User: Which surface of this bacterial MoaD/ThiS family protein does the nanobody cover?

Target: MAELKFFGYLADLVGTRKKEVNLEKPIPLREMLPSPFPETNIIILINEKVGGLDSLIQDEDSVVLMPILSGG

Starting nanobody: QLQLQESGPGLVKPSETLSLTCTVSGGSISSRFAIWGWIRQPPGKGLEWIGDIIFGVYTMYNPSLENRVTISVDTSKNQFSLKLSSVTAADTAVYYCARLQIDLEDDRIDGVRGQGTLVTVSS

The predicted pose of the binder on its target:
């Protein structure tokens, strides 16, 4: 299963801190998220490397979504 | 205890480059899952994100500033820096360095911010 973890306001936006999805084939991360989803001022980590909304997510991937460092 | 301290000139002339350094003590700039960044607060305004360096490798900048900003790390000095070119009076602000540390075991993000330093852009 792919695992998505949401931090900060992104957890409130999605309605959960964690989401697990069975994937039979790679799909863009954007397709696993509510629409619209913030496209700026966020950090996306896929298996501990920086990624984006158009990154292909494979089964067993670990995805972290968090806001940028905002100071407040 | 991790501490962050901003340093650099408090007065910069218009059109020149603003240059600040953040010195990290009580921790390592090379810490795994650390995100290091700069924010600022112009007088009478809210906080504005400038940019981050993620895991010492990936940079992300505020699109409104990205043509003028560079963030870099000096691991030998346990420091990271901000350069902002072609400054105007609009760049007068209190500048802060900060760290976010991701704790994947506890699903937490721990934030630390420096005390801030006023930089004035003036003739």
């Amino acid at each position: 299963m792919a695992e998505l973890k949401f931090f900060g306001y992104l957890a409130d936006l999605v309605g959960t801190r964690k989401k697990e999805v069975n994937l039979e084939k790679p799909i863009p991360l954007r397709e696993m998220l509510p629409s619209p989803f913030p496209e700026t001022n966020i950090i996306i980590l896929i298996n501990e490397k920086v990624g984006g909304l158009d990154s292909l997510i494979q089964d067993e991937d670990s995805v972290v979504l968090m806001p940028i460092l905002s100071g407040g | 205890q991790l501490q962050l301290q901003e340093s650099g000139p408090g007065l910069v002339k218009p059109s020149e480059t603003l240059s600040l350094t953040c010195t990290v003590s009580g921790g390592s700039i090379s810490s795994r899952f650390a995100i290091w960044g700069w924010i600022r607060q112009p007088p009478g305004k809210g906080l504005e994100w400038i940019g981050d360096i993620i895991f010492g490798v990936y940079t992300m900048y505020n699109p409104s500033l990205e043509n003028r900003v560079t963030i870099s790390v000096d691991t030998s000095k346990n420091q990271f820096s901000l350069k902002l070119s072609s400054v105007t009076a609009a760049d007068t602000a209190v500048y802060y360095c900060a760290r976010l540390q991701i704790d994947l075991e506890d699903d937490r993000i721990d934030g630390v911010r420096g005390q801030g330093t006023l930089v004035t852009v003036s003739s």

Advisor: It covers a largely hydrophobic strand surface including target Phe7, Ile43, Leu45 and Met66, plus charged Lys5 and Glu48 and the tail from Ile68 to Gly71. All structures and binding outcomes here are computed, not measured. Numbering is sequential along each chain, with no antibody scheme.

User: What do arginine in place of Ile102 and tyrosine in place of Ile109 do to the binder?

Advisor: This design scores below the start. Both CDR3 isoleucines lie against target Met66, and Ile109 also meets target Phe7. The replacements cannot be placed reliably, so their contacts are unknown.

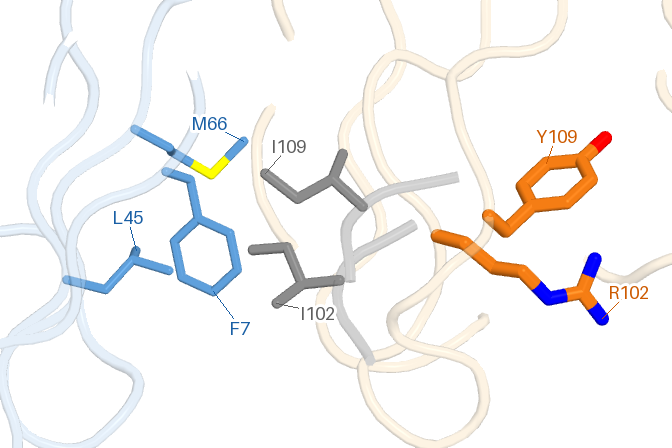
Arginine in place of Ile102 and tyrosine in place of Ile109, overlaid on the earlier pose, with old side chains gray, new ones orange and target Phe7, Leu45 and Met66 blue. Throughout, dashed lines are the polar contacts of just the one model drawn; the discussion ignores those that don't recur across predictions.

User: And arginine in place of both Ile35 and Tyr58?

Advisor: It also comes out behind the start in the prediction. The original residues cover target Ile43, Met66 and Val50. Charge may suit that greasy surface poorly, though the new geometry is uncertain.

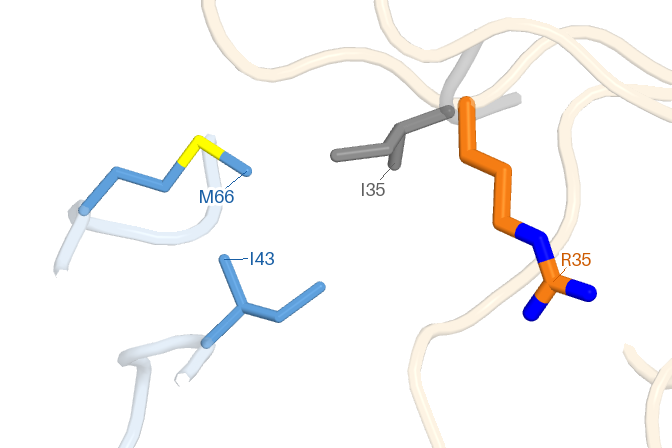
Arginine in place of Ile35, beside target Ile43 and Met66.

User: What about glycine in place of Trp36?

Advisor: The change is computed to be unfavorable. Binder Trp36 only grazes target Leu69, so it may matter more for the nanobody's fold. No dependable pose emerges.

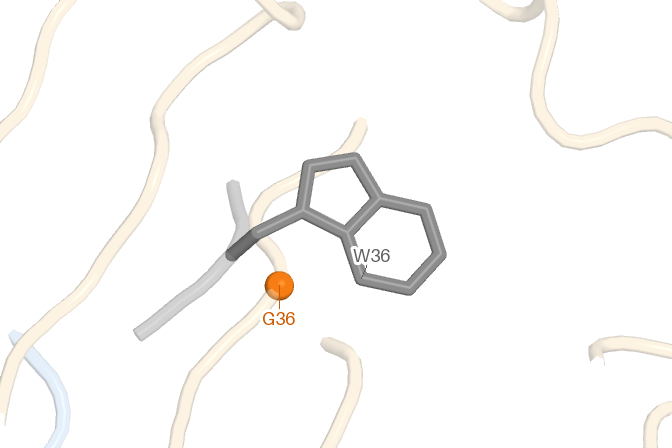
Glycine in place of Trp36, with no target residue close enough to draw.

User: Tyrosine in place of Phe33, with phenylalanine in place of Asp107?

Advisor: This scores above the start and becomes the best design so far. In CDR1, Tyr33 adds a hydrogen bond to target Glu48. In CDR3, Phe107 gives up a salt bridge to target Lys5 but touches target Lys5, Phe7, Arg17 and Lys18. Either change could account for the gain.

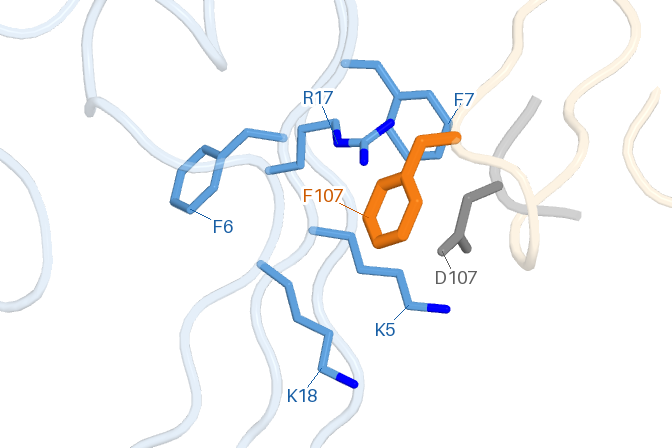
Phenylalanine in place of Asp107, near target Lys5, Phe7, Arg17 and Lys18.

User: Building on that, asparagine in place of Asp103 and tryptophan in place of Leu104?

Advisor: That makes a poorer predicted binder. Binder Leu104 rests against target Phe7 and Val64, and its backbone hydrogen-bonds to target Lys5. Tryptophan may be too bulky there, but neither replacement is placed reliably.

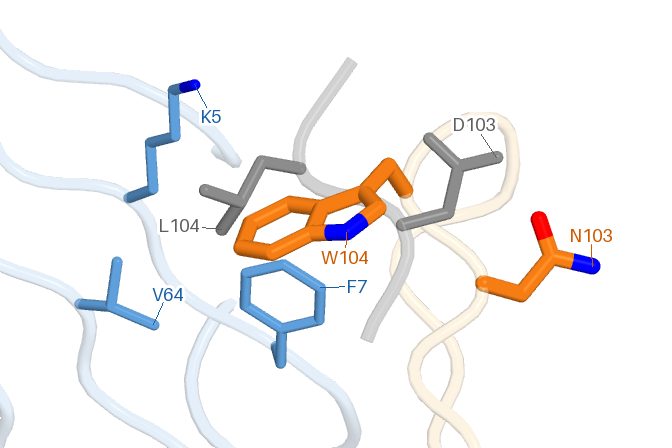
Asparagine in place of Asp103 and tryptophan in place of Leu104, near target Lys5, Phe7 and Val64.

User: Valine in place of Leu100, and lysine in place of Phe107?

Advisor: It scores far below the best design so far. Binder Leu100 touches target Leu69, and valine has less reach. Lysine might be repelled by target Lys5, Arg17 and Lys18. Without a trustworthy pose, both explanations are guesses.

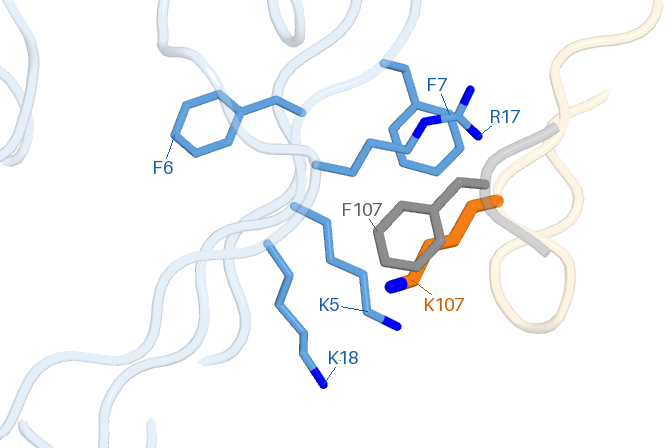
Lysine in place of Phe107, near target Lys5, Phe7, Arg17 and Lys18.

User: How does threonine in place of Asp52 fare?

Advisor: The prediction is about level, and Asp52 stays. This CDR2 position trades contact with target Leu69 for a glancing touch on target Ile68. Binder Ala98 and Leu100 lose Leu69 too, so the contacts do not explain the tie.

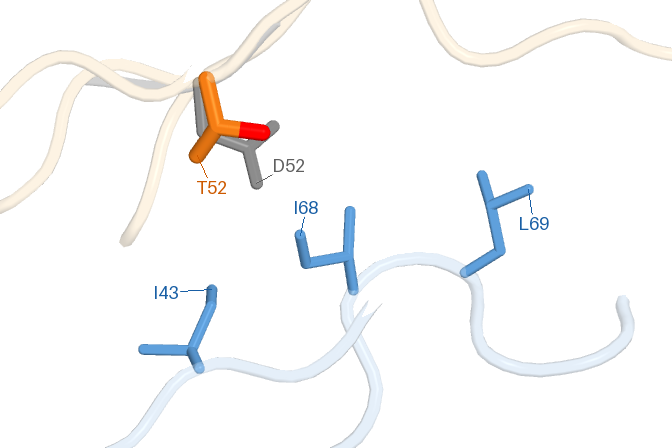
Threonine in place of Asp52, beside target Ile43, Ile68 and Leu69.

User: Methionine in place of Arg108?

Advisor: It scores about the same and is not kept. Either side chain only brushes target Phe7, suggesting a peripheral position.

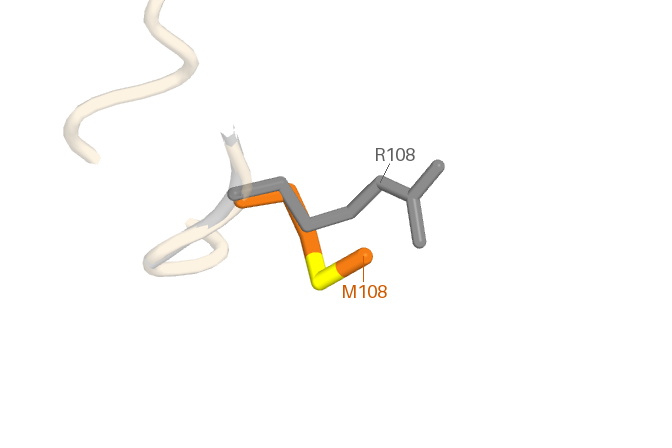
Methionine in place of Arg108, with no target residue near enough to show.

User: What about tyrosine in place of Gly37 and leucine in place of Ile102?

Advisor: The pair is computed to be unfavorable. Binder Gly37 skims target Leu69, while Ile102 sits against target Phe7 and Met66. Crowding or altered branching could be responsible, but the new arrangement is unresolved.

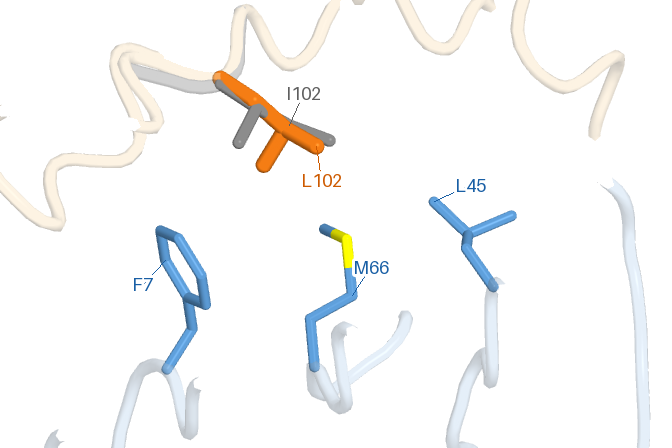
Leucine in place of Ile102, near target Phe7, Leu45 and Met66.

User: And glutamate in place of Ile109?

Advisor: This is a better predicted binder, and the change carries forward. Glu109 loses target Met66 but keeps target Phe7 and hydrogen-bonds to the backbone of target Gly8. Binder Glu105 also gains a salt bridge to target Lys5. Glutamate plausibly works by laying its carbons against the ring while its tip finds a polar partner.

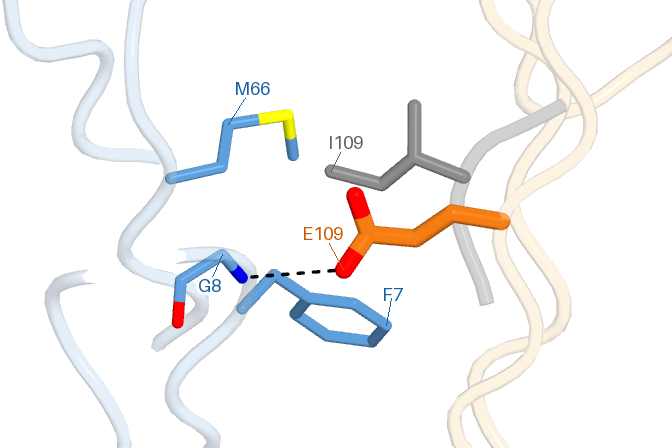
Glutamate in place of Ile109, beside target Phe7, Gly8 and Met66.

User: Lysine in place of Gln101, with valine in place of Ile102?

Advisor: The design comes out far behind in the prediction. Binder Gln101 has no consistent target partner, whereas Ile102 spans target Phe7 and Met66. Valine may fill that space less well, but the pose is uncertain and lysine could contribute.

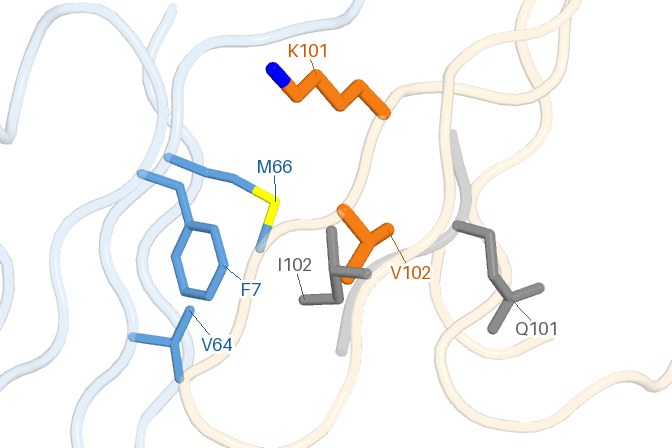
Lysine in place of Gln101 and valine in place of Ile102, overlaid on the earlier pose near target Phe7, Val64 and Met66.

User: Glutamine in place of Leu104?

Advisor: It scores below the best design so far. Glutamine touches target Lys5 and Val64, but loses target Phe7 and the backbone hydrogen bond to Lys5. Binder Glu105's salt bridge disappears too. Nonpolar leucine seems better matched here.

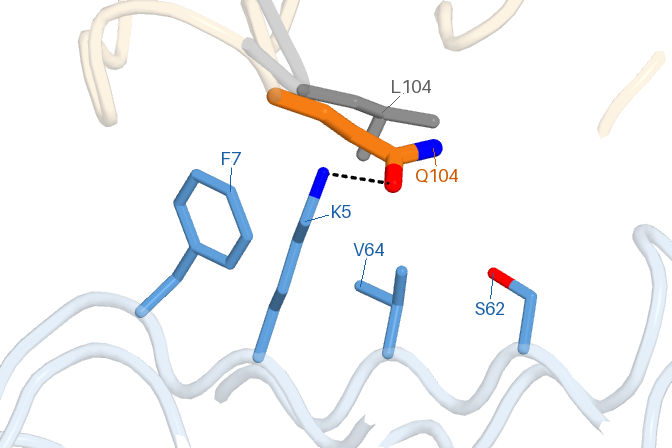
Glutamine in place of Leu104, near target Lys5, Phe7 and Val64.

User: Glutamate in place of Ser31, and methionine in place of Leu100?

Advisor: Together they come out ahead in the prediction, and both are kept. Binder position 31 has no lasting target contact either way, and methionine meets target Leu69 as leucine does. Binder Glu105 loses its salt bridge, leaving the gain unexplained by the contacts.

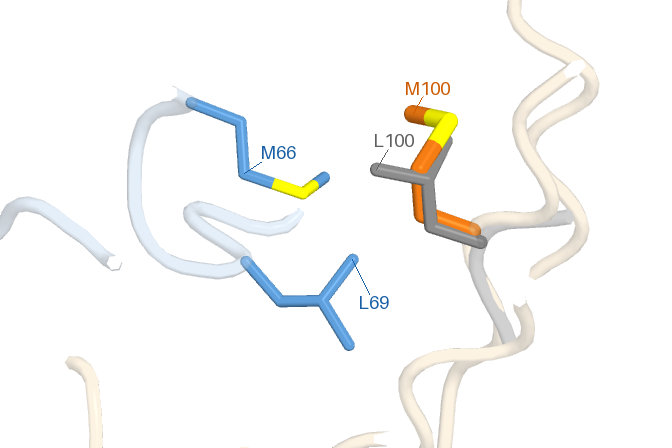
Methionine in place of Leu100, beside target Met66 and Leu69.

User: Leucine in place of Ile35, with isoleucine in place of Met60?

Advisor: This is a poorer predicted binder. Leu35 keeps target Met66 and swaps target Leu69 for Ile43, which binder Ile60 also meets. Framework residues Ile39 and Arg113 lose target Gly71, so a looser hold on the tail may be the cost.

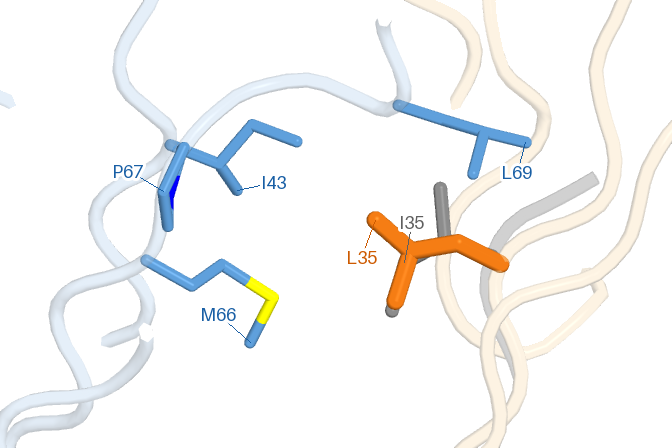
Leucine in place of Ile35, near target Ile43, Met66 and Leu69.

User: Tyrosine in place of Phe55, and valine in place of Met60?

Advisor: These CDR2 changes are computed to be unfavorable. Tyr55 keeps target Leu45, while position 60 shifts from grazing target Ile42, Ile43 and Ile68 to grazing Val50. The contacts offer no clear cause.

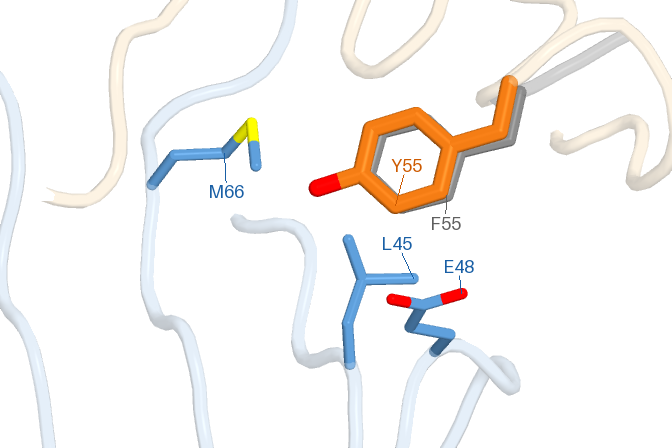
Tyrosine in place of Phe55, near target Leu45, Glu48 and Met66.

User: What does tyrosine in place of Asp52 do?

Advisor: It scores far below the best design so far. Tyrosine keeps a hydrogen bond to target Leu69's backbone but leans on target Ile68 instead. Binder Trp49 gains a hydrogen bond to target Asn41, while binder Ile35, Ile54 and Arg113 lose target Leu69, Leu45 and Gly71, respectively. The large ring may displace its neighbors.

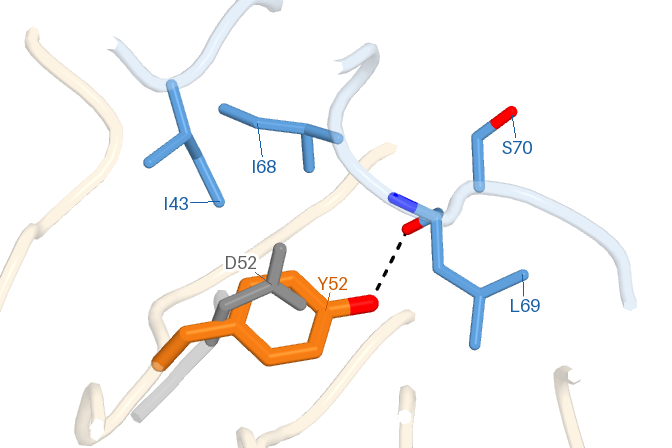
Tyrosine in place of Asp52, beside target Ile43, Ile68, Leu69 and Ser70.

User: Leucine in place of Ile35, with tyrosine in place of Gly111?

Advisor: The pair scores above the best design so far and is kept. Binder Gly111 has no stable target partner, but Tyr111 reaches target Leu69 and Gly71. Leu35 again meets target Ile43 and Met66, and binder Ala98 regains Leu69. Covering more of the tail may help, although neither change is tested alone.

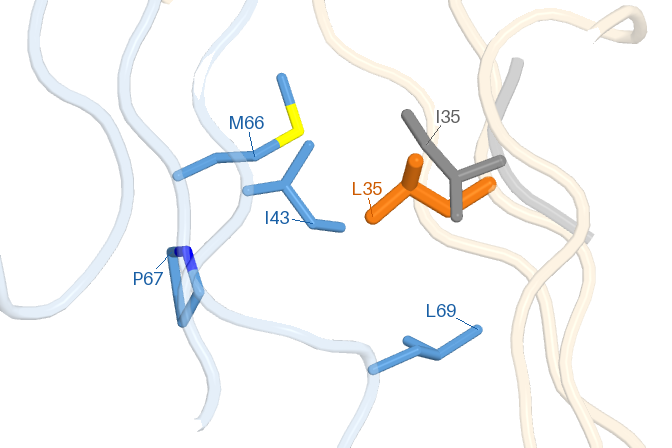
Leucine in place of Ile35, with target Ile43, Met66, Pro67 and Leu69.

User: Which design is best overall?

Advisor: That last one, a far better predicted binder than the start. It carries Glu31, Tyr33, Leu35, Met100, Phe107, Glu109 and Tyr111.

Final nanobody: QLQLQESGPGLVKPSETLSLTCTVSGGSISERYALWGWIRQPPGKGLEWIGDIIFGVYTMYNPSLENRVTISVDTSKNQFSLKLSSVTAADTAVYYCARMQIDLEDFREDYVRGQGTLVTVSS

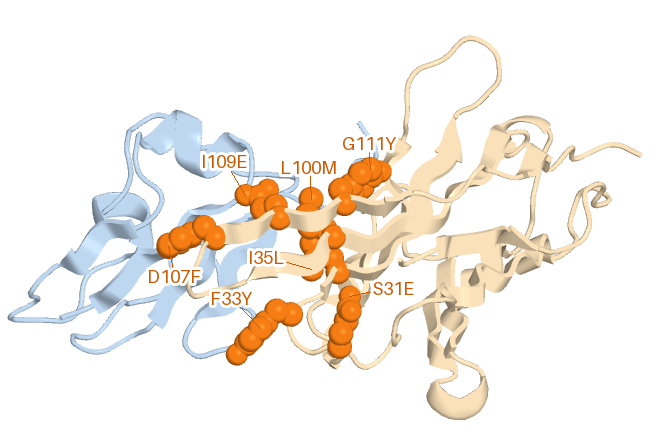
The final complex, with the target pale blue, the binder pale orange and side chains differing from the start as orange spheres.

User: What does this target want from a binder?

Advisor: The predictions favor hydrophobic cover on the strands: binder Leu35, Ile54 and Phe55 over target Ile43, Leu45 and Met66, with binder Ile102, Leu104 and aromatic Phe107 around target Phe7. At the edges they favor polar partners, with binder Arg32 and Tyr33 engaging target Glu48, and binder Glu109 engaging target Gly8 and Arg17. The target's tail is held by binder Asp52, aromatic Tyr111 and the nonpolar framework residues Ile39, Leu47 and Trp49.

They disfavor a bulky tyrosine at binder position 52, polar glutamine at 104 and glycine at 36. Designs that replace Ile102 or Met60, or put positive charge at 35, 58 or 107, also score lower, though that evidence comes only from paired changes.